The surface we are looking at is made of helices and their neighbouring loops, rich in glycine and alanine, with some larger side chains among them. It belongs to a RidA family protein from Streptomyces, and the binder covering it is an antibody Fv. Every structure and outcome here comes from computation, with nothing measured by experiment.

The target, possibly one domain of the protein: MERDAVNPVSWSVGMGFNQGEIVSGHSRTLYISGQTAMSKDGRPEHDGDMAAQLALSVDNVEAVLAEADMSLANLVRLNVYTTDVDLLFQHYGVLSGRLGAAGVAPTTTMLGVNRLAVPGQMVELEGTAVA

The starting antibody: VH: EVQLVESGGGLVQPGGSLRLSCAASGFTLSYYAMTWVRQAPGKGLEWVSVILVKGKTRYADSVKGRFTISRHNSKNTLFLQMNSLRAEDTAVYYCARFFGISAMDVWGQGTTVTVSS VL: DIQMTQSPSSLSASVGDRVTITCRASQSTKGGVNWYQQKPGKAPKLLIFATFFLHTGAPSRFSGSGSGTDFTLTISSLQPEDFATYYCQQGDKNFRLTFGQGTKLEIK

This is the structural model for those sequences.
Amino acid sequence: MERDAVNPVSWSVGMGFNQGEIVSGHSRTLYISGQTAMSKDGRPEHDGDMAAQLALSVDNVEAVLAEADMSLANLVRLNVYTTDVDLLFQHYGVLSGRLGAAGVAPTTTMLGVNRLAVPGQMVELEGTAVA
Amino acid sequence: EVQLVESGGGLVQPGGSLRLSCAASGFTLSYYAMTWVRQAPGKGLEWVSVILVKGKTRYADSVKGRFTISRHNSKNTLFLQMNSLRAEDTAVYYCARFFGISAMDVWGQGTTVTVSS
Amino acid sequence: DIQMTQSPSSLSASVGDRVTITCRASQSTKGGVNWYQQKPGKAPKLLIFATFFLHTGAPSRFSGSGSGTDFTLTISSLQPEDFATYYCQQGDKNFRLTFGQGTKLEIK
Repeated sequence: MERDAVNPVSWSVGMGFNQGEIVSGHSRTLYISGQTAMSKDGRPEHDGDMAAQLALSVDNVEAVLAEADMSLANLVRLNVYTTDVDLLFQHYGVLSGRLGAAGVAPTTTMLGVNRLAVPGQMVELEGTAVA
Repeated sequence: EVQLVESGGGLVQPGGSLRLSCAASGFTLSYYAMTWVRQAPGKGLEWVSVILVKGKTRYADSVKGRFTISRHNSKNTLFLQMNSLRAEDTAVYYCARFFGISAMDVWGQGTTVTVSS
Repeated sequence: DIQMTQSPSSLSASVGDRVTITCRASQSTKGGVNWYQQKPGKAPKLLIFATFFLHTGAPSRFSGSGSGTDFTLTISSLQPEDFATYYCQQGDKNFRLTFGQGTKLEIK
């Protein structure tokens, strides 16, 4: 499997994401449902705490990856949905720190939304991984 | 609000040791990559060390083998253990929080280390 | 490691002037550069990240540009509080950081 970053401009790399990425010769694709700050028992956690919600949402993405014998390094695509873009950016280092530690810069979209499906949740991560 | 406060600096003889502390408030330190940057008197900024979210560490060549970065999550505190200190380690030491993959958006006010006989 | 060379090392300017500070990397930076302002006795303050983006709370008179090895910080109309030392800085995916030597901006 080969992964080739496509960056006609460099600004997104400094934020921790590639403009594009070519994936060649992979055998498996994992589509990851939106992950929020949900406990293993299905309870929403960390009401009012964007940083803690973001950290747990990444943990939940990792848990899905681990069940597929993958890690954050396998992410090629990440969608970030938030009810408060400015607040998320104040805590962006939580997300960028986790992806950076894994050596990955997935193509990324971040959007503000009116609300998430689970009350009290302020951030949701949707991903695609390859192996 | 969001704040970093360094402590533990002082005067030390060459070959001595110090442990610097950096207390974080207003955010959870363990969610972020954290770094030490130093500035010798009248000089520019020099990166010293980083600890990543999962605990992996990196060091500048000038301090590798002598300095150890660590953190205590329950105390929300970052540390820099400095051993075998040299005159060229004399500087103000800042702790800082990563934003993105390389930028540092929150800095402490620094703590001064002086290495002299 | 990538060496960062700033130019000029110091300059004098008047309030209202347009000021340009340059930073050259010894090799292409993939994530661009960040810019910091530091006043005497104070910690550095992030102004610009990822070459172009104004950090929250930084005044809009600051802007960044550049690509590859050549980067620029511009102050469109200098204010009294802008007299400080400015640093460019890069980091890579291995989290090794390097700073330029600094540019001291003084009142004329």

H: and L: mark heavy and light chain residues, numbered sequentially along each chain rather than by an antibody scheme. Target residues have no prefix. Each variant is built on, and compared with, the best design so far, the incumbent.

We begin with H:Y31W, L:A50W and L:F53V, which together are predicted to weaken binding greatly. In the incumbent, H:Y31 in CDR-H1 rests on A51, A52, A55 and V94, while in CDR-L2, L:A50 meets G14 and L:F53 covers W11 and M15. The variant yields no reliable bound structure, so crowding by the tryptophans is only a guess.

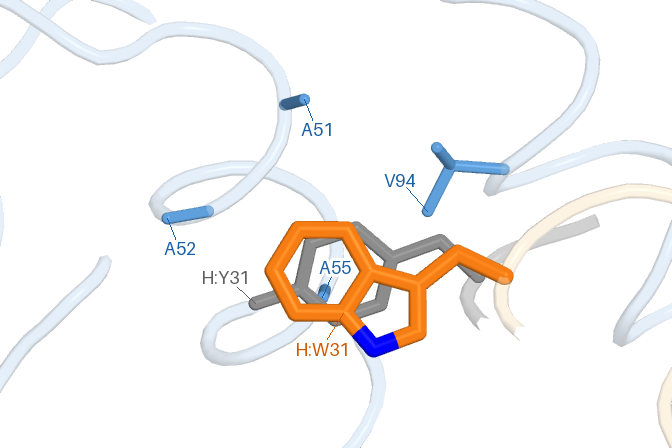
H:Y31W near A51, A52, A55 and V94, with the old side chain gray, the new one orange and target residues blue. Here and below, any dashes link polar atoms that lie close in one sampled model; some don't hold up in repeat predictions, and the text doesn't count them.

Pairing L:F53I with L:K93R is strongly disfavored by the calculation. The arginine gives CDR-L3 a new hydrogen bond to the G103 backbone and packs against V104 and A105. The isoleucine keeps M15 but lets go of W11. Losing that aromatic pairing may outweigh the gains, though the two substitutions are not separated.

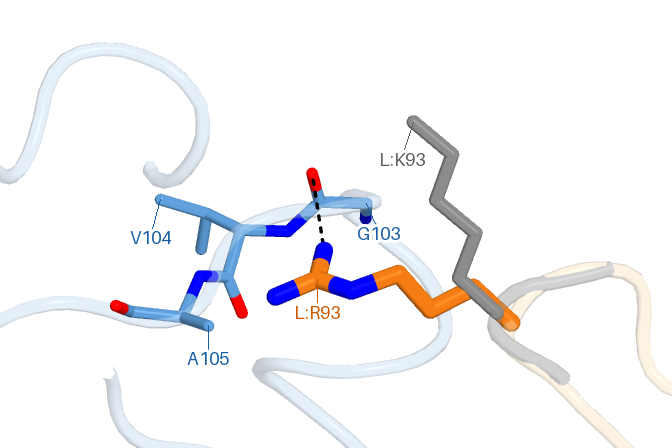
L:K93R beside G103, V104 and A105.

Next come H:Y31N, H:L52W and H:K54L, and predicted binding falls sharply. They replace the tyrosine on the alanine patch and two CDR-H2 residues: the leucine against A101, and the lysine that forms a salt bridge with E62 while lying near the like charge of R98. The complex cannot be modelled with confidence, leaving the cause open.

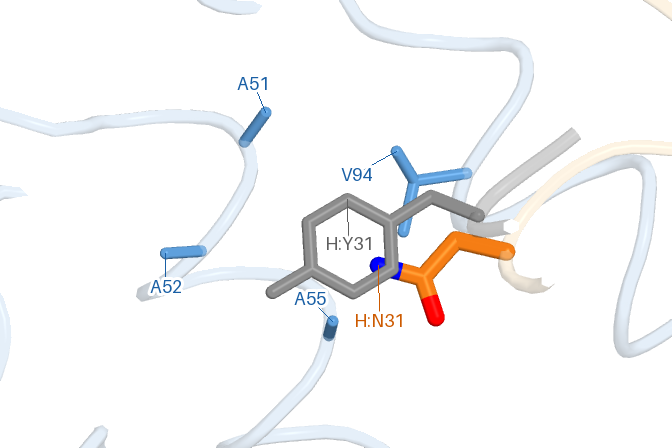
H:Y31N near A51, A52, A55 and V94.

H:A33N, on its own, is predicted to strengthen binding. The alanine in CDR-H1 has no consistent contact, whereas asparagine reaches G97, and H:F99 in CDR-H3 gains contact with Y92. A glycine leaves room on a helix surface, which a modestly longer side chain may fill. This variant becomes the incumbent.

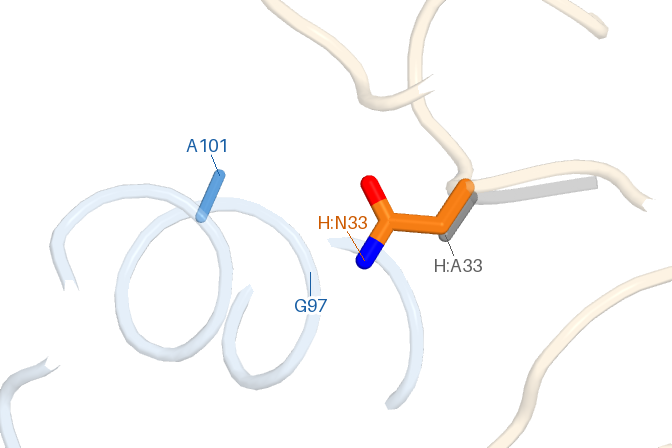
H:A33N beside G97 and A101.

The calculation favors H:I101Y with L:T51D. In CDR-H3, isoleucine packs only against G14. Tyrosine extends to G16, S96, L99 and G100, hydrogen bonds to the backbones of G100 and V104, and makes a main-chain hydrogen bond with G14. Exposed backbone plausibly suits a flat ring with a polar tip. In CDR-L2, the aspartate touches W11, where threonine had no steady contact.

Nearby, L:G31 gains a main-chain bond with G14 and L:A50 shifts from G14 to M15, while the H:K54 salt bridge disappears. We cannot divide the credit, and both substitutions are carried forward.

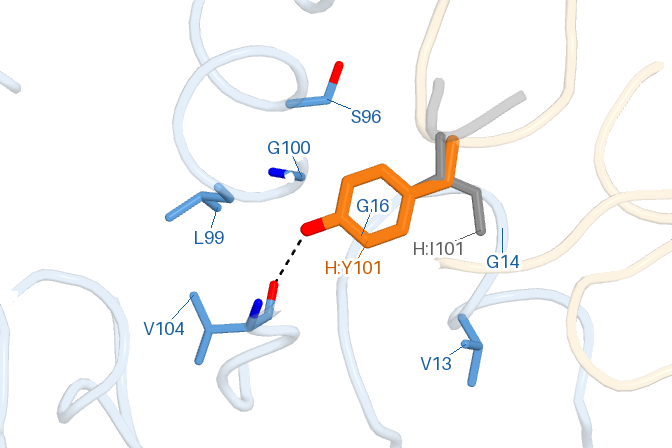
H:I101Y among G14, G16, S96, L99, G100 and V104.

With H:Y31F, H:G100I and L:F53I, binding is predicted to weaken markedly. Phenylalanine keeps the contacts of H:Y31. Isoleucine at H:100 reaches M15, F89 and Y92, but the glycine's backbone bond to S96 goes, as do the H:F99 contact with Y92 and the H:Y101 bond to G14. Perhaps the added bulk displaces CDR-H3. L:I53 also gives up W11, offering another explanation.

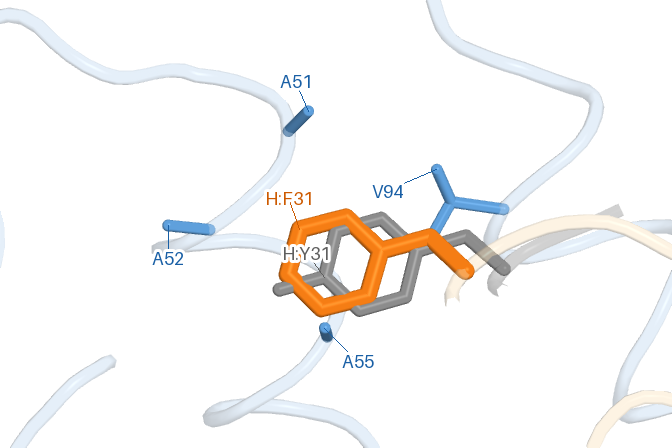
H:Y31F against A51, A52, A55 and V94.

H:K54Y plus L:G32F is heavily disfavored by the calculation. The tyrosine removes a positive charge near R98 and hydrogen bonds to both E62 and R98. In CDR-L1, phenylalanine packs on V13 and G14, where glycine only grazed S10 and W11. However, L:G31 trades its bond with G14 for one with S10, and L:D51 leaves W11, suggesting that the ring pushes the light chain out of position.

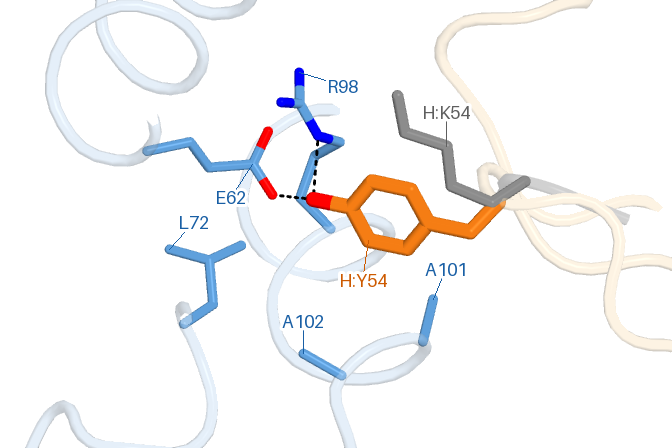
H:K54Y beside E62, R98 and A101.

For L:G31F with L:F53I, the prediction is much weaker binding. The new ring meets V13, but the main-chain bond to G14 is lost. L:I53 and L:D51 both leave W11, L:A50 leaves M15, and H:Y101 loses its bond to G100. The H:K54 salt bridge returns, apparently without making up for the looser fit.

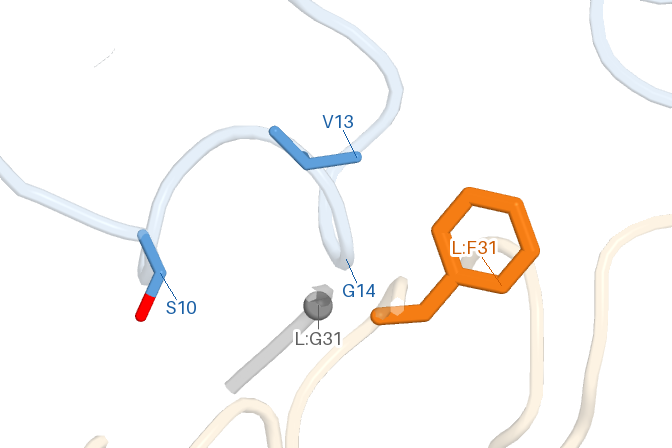
L:G31F near S10, V13 and G14.

Now take H:V53I and L:K30L, a pair strongly disfavored by the calculation. Isoleucine in CDR-H2 sits on G97 and R98 just as valine does. Leucine in CDR-L1, like the lysine, only brushes the region around S10 and V13. H:Y32 even gains a hydrogen bond to H91, so the contacts do not explain this result.

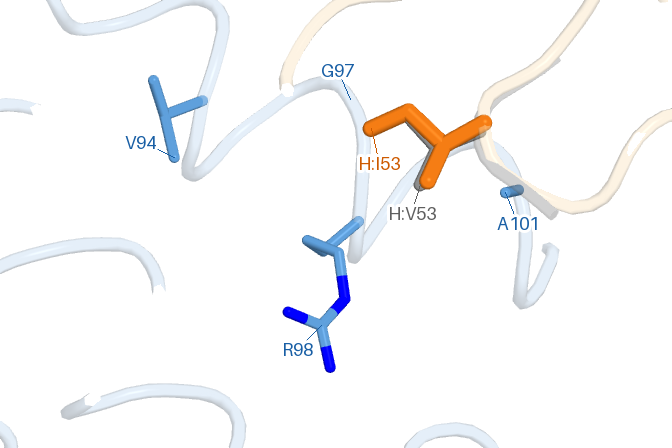
H:V53I beside G97 and R98.

L:G31L alone is predicted to weaken binding. Leucine packs against V13 and G14 at the expense of the glycine's main-chain bond to G14, while L:D51 loses W11 and H:F99 loses Y92. This branched side chain seems to cost more in the surrounding fit than it adds locally.

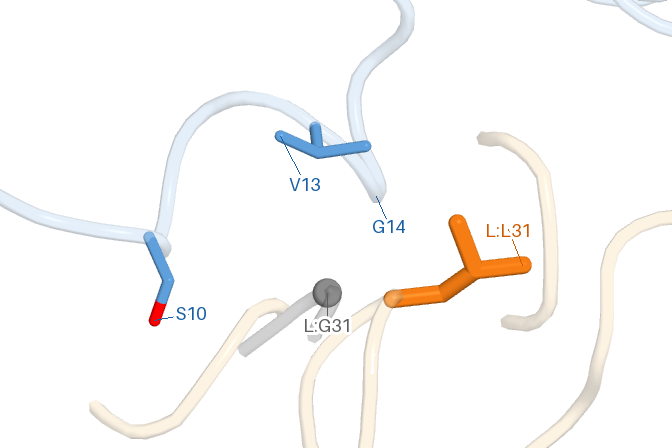
L:G31L near S10, V13 and G14.

Combining H:F99L, H:S102Y and L:F49N brings a large predicted loss of binding. H:F99 packs on M15, F89 and Y92, whereas leucine offers just a backbone bond to S96. The framework residue L:F49 also lies on M15, which asparagine scarcely reaches. H:Y102 adds packing on G14 and the H:K54 salt bridge reappears, but H:Y101 loses its bond to G100. Stripping two rings from around a hydrophobic methionine is a likely cost.

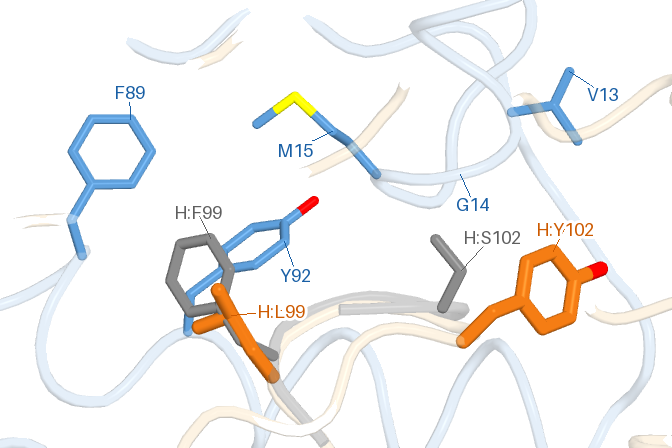
H:F99L and H:S102Y near G14, M15, F89 and Y92.

H:K54N, H:G100T and L:G31M together are favored by the calculation. Asparagine removes the charge beside R98, packs on A101 and hydrogen bonds to its backbone. Threonine touches M15, and although the glycine's bond to S96 is lost, the H:F99 backbone now supplies one.

Methionine replaces the main-chain bond to G14 with packing on V13 and G14, much as leucine does. Its flexible chain may fit more easily, or the other substitutions may carry it. All three enter the incumbent.

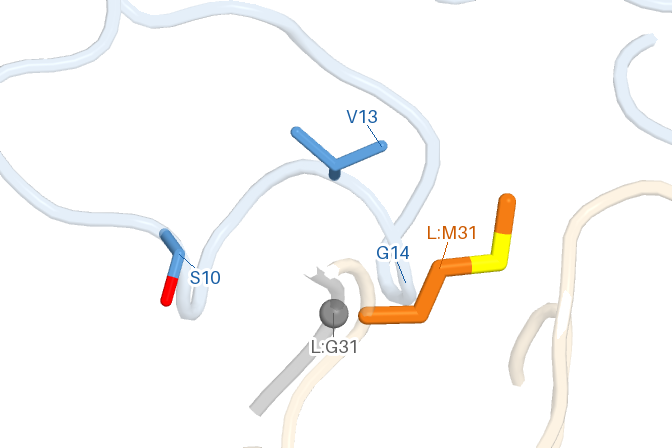
L:G31M near S10, V13 and G14.

We turn to H:N33Q, H:L52I and H:F98T, which are predicted to weaken binding. Glutamine loses the asparagine's faint touch on G97, and isoleucine loses the leucine's contact with A101. H:98 only skims G93 either way. H:R97 gains a bond to the Q90 backbone, but H:F99 leaves Y92 and H:Y101 loses L99 and its bond to G100. Even similar side chains, it seems, can fit this helix differently.

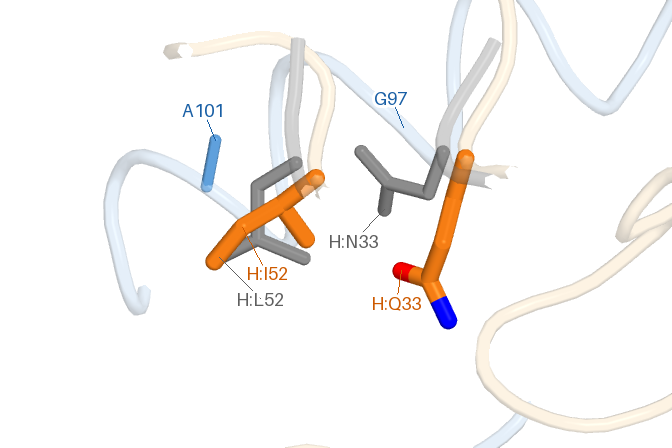
H:L52I and H:N33Q near G97 and A101.

The calculation comes down heavily against H:Y31L with H:T100Y. Leucine covers less of the alanine patch, missing A52. Tyrosine bonds to the M15 backbone and packs on M15, F89 and Y92, but H:F99 loses Y92, H:Y101 loses its bond to G14, and H:V53 leaves G97. The echo of isoleucine at H:100 suggests that larger residues here compete with their neighbours.

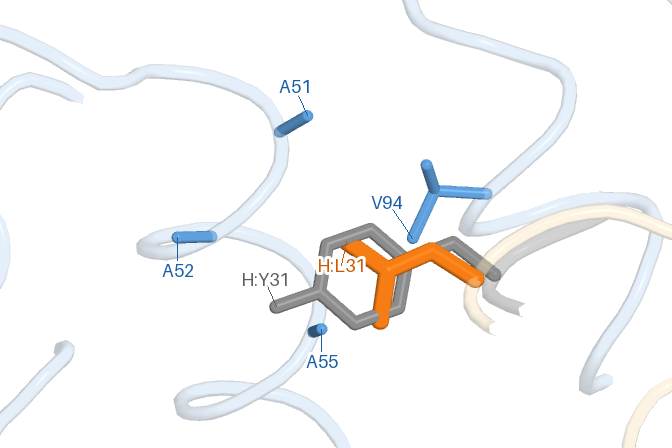
H:Y31L against A51, A52, A55 and V94.

H:Y101R leaves predicted binding essentially unchanged. Arginine keeps the main-chain bond with G14 and the packing on G14, G16 and G100. It gives up S96, L99 and the bonds to G100 and V104, and H:V53 leaves G97. The shared contacts may therefore matter more than the tyrosine's extra ones. The incumbent keeps its tyrosine.

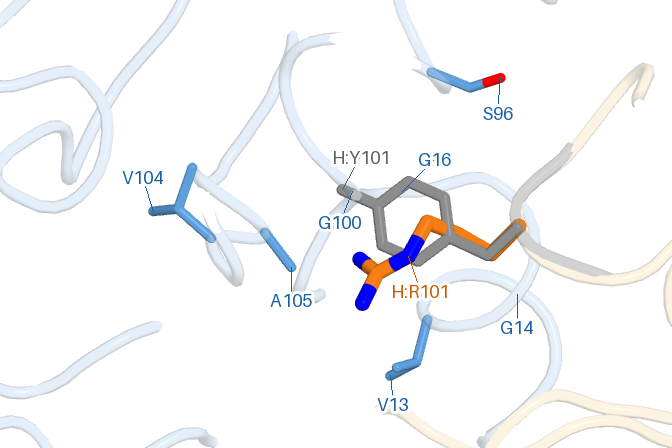
H:Y101R among G14, G16, S96, G100 and V104.

H:N33L with H:V53E is disfavored by the calculation. Leucine packs on G97, which asparagine now hardly touches. Glutamate forms a salt bridge with R98 but loses the valine's contact with G97. An exposed salt bridge may not repay the cost of taking its charges out of water, though either substitution could be responsible.

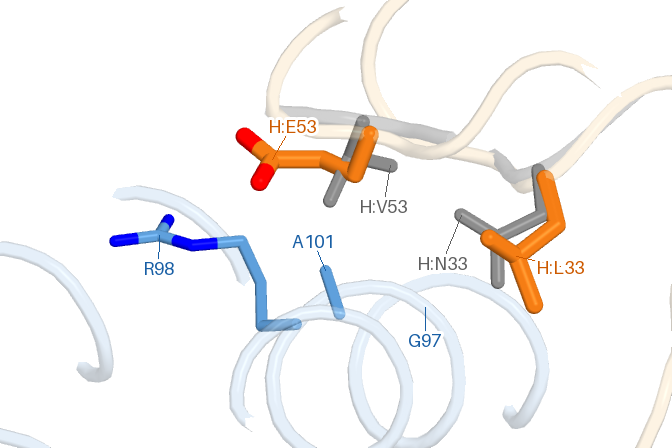
H:V53E and H:N33L near G97, R98 and A101.

The best design overall therefore carries H:A33N, H:K54N, H:G100T, H:I101Y, L:G31M and L:T51D. It is predicted to bind far more strongly than the start, with a confidently modelled interface.

Its sequence: VH: EVQLVESGGGLVQPGGSLRLSCAASGFTLSYYNMTWVRQAPGKGLEWVSVILVNGKTRYADSVKGRFTISRHNSKNTLFLQMNSLRAEDTAVYYCARFFTYSAMDVWGQGTTVTVSS VL: DIQMTQSPSSLSASVGDRVTITCRASQSTKMGVNWYQQKPGKAPKLLIFADFFLHTGAPSRFSGSGSGTDFTLTISSLQPEDFATYYCQQGDKNFRLTFGQGTKLEIK

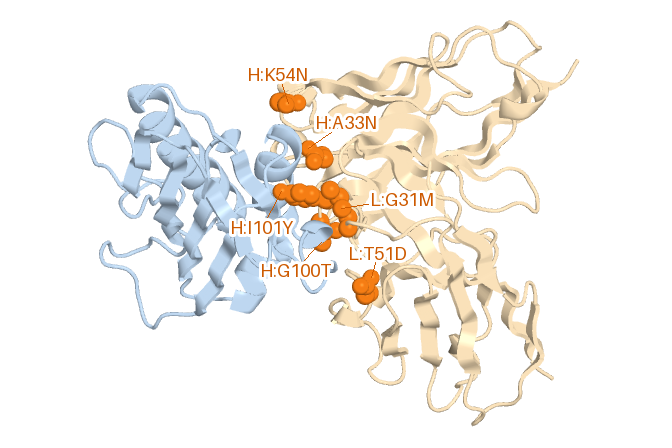
The whole final complex, with the target pale blue, the binder pale orange and side chains that differ from the start as orange spheres.

So what does this target want? The predictions favor aromatic cover for its hydrophobic patches: H:Y31 on the alanines and V94, H:F99 on F89 and Y92, and L:F49, L:F52 and L:F53 around W11 and M15. Every variant replacing H:Y31, H:F99, L:F49 or L:F53 fares much worse, though always with other substitutions alongside. H:Y32 adds a hydrogen bond to H91, and L:F95 covers G100.

At H:101, they favor a long side chain, tyrosine or arginine, lying across G14, G16 and G100 while the backbone bonds to G14. Along the helix from G97 to A101, they favor modest, uncharged residues: asparagine at H:33 and H:54, leucine at H:52 and valine at H:53. Threonine at H:100, methionine at L:31 and aspartate at L:51 are supported only in combination.

The predictions argue against leucine at L:31 and, less directly, against rings at L:31 or L:32 and anything bulkier than threonine at H:100. Above all, they favor new contacts that leave the packing on W11 and Y92 and the H:101 backbone bond to G14 intact.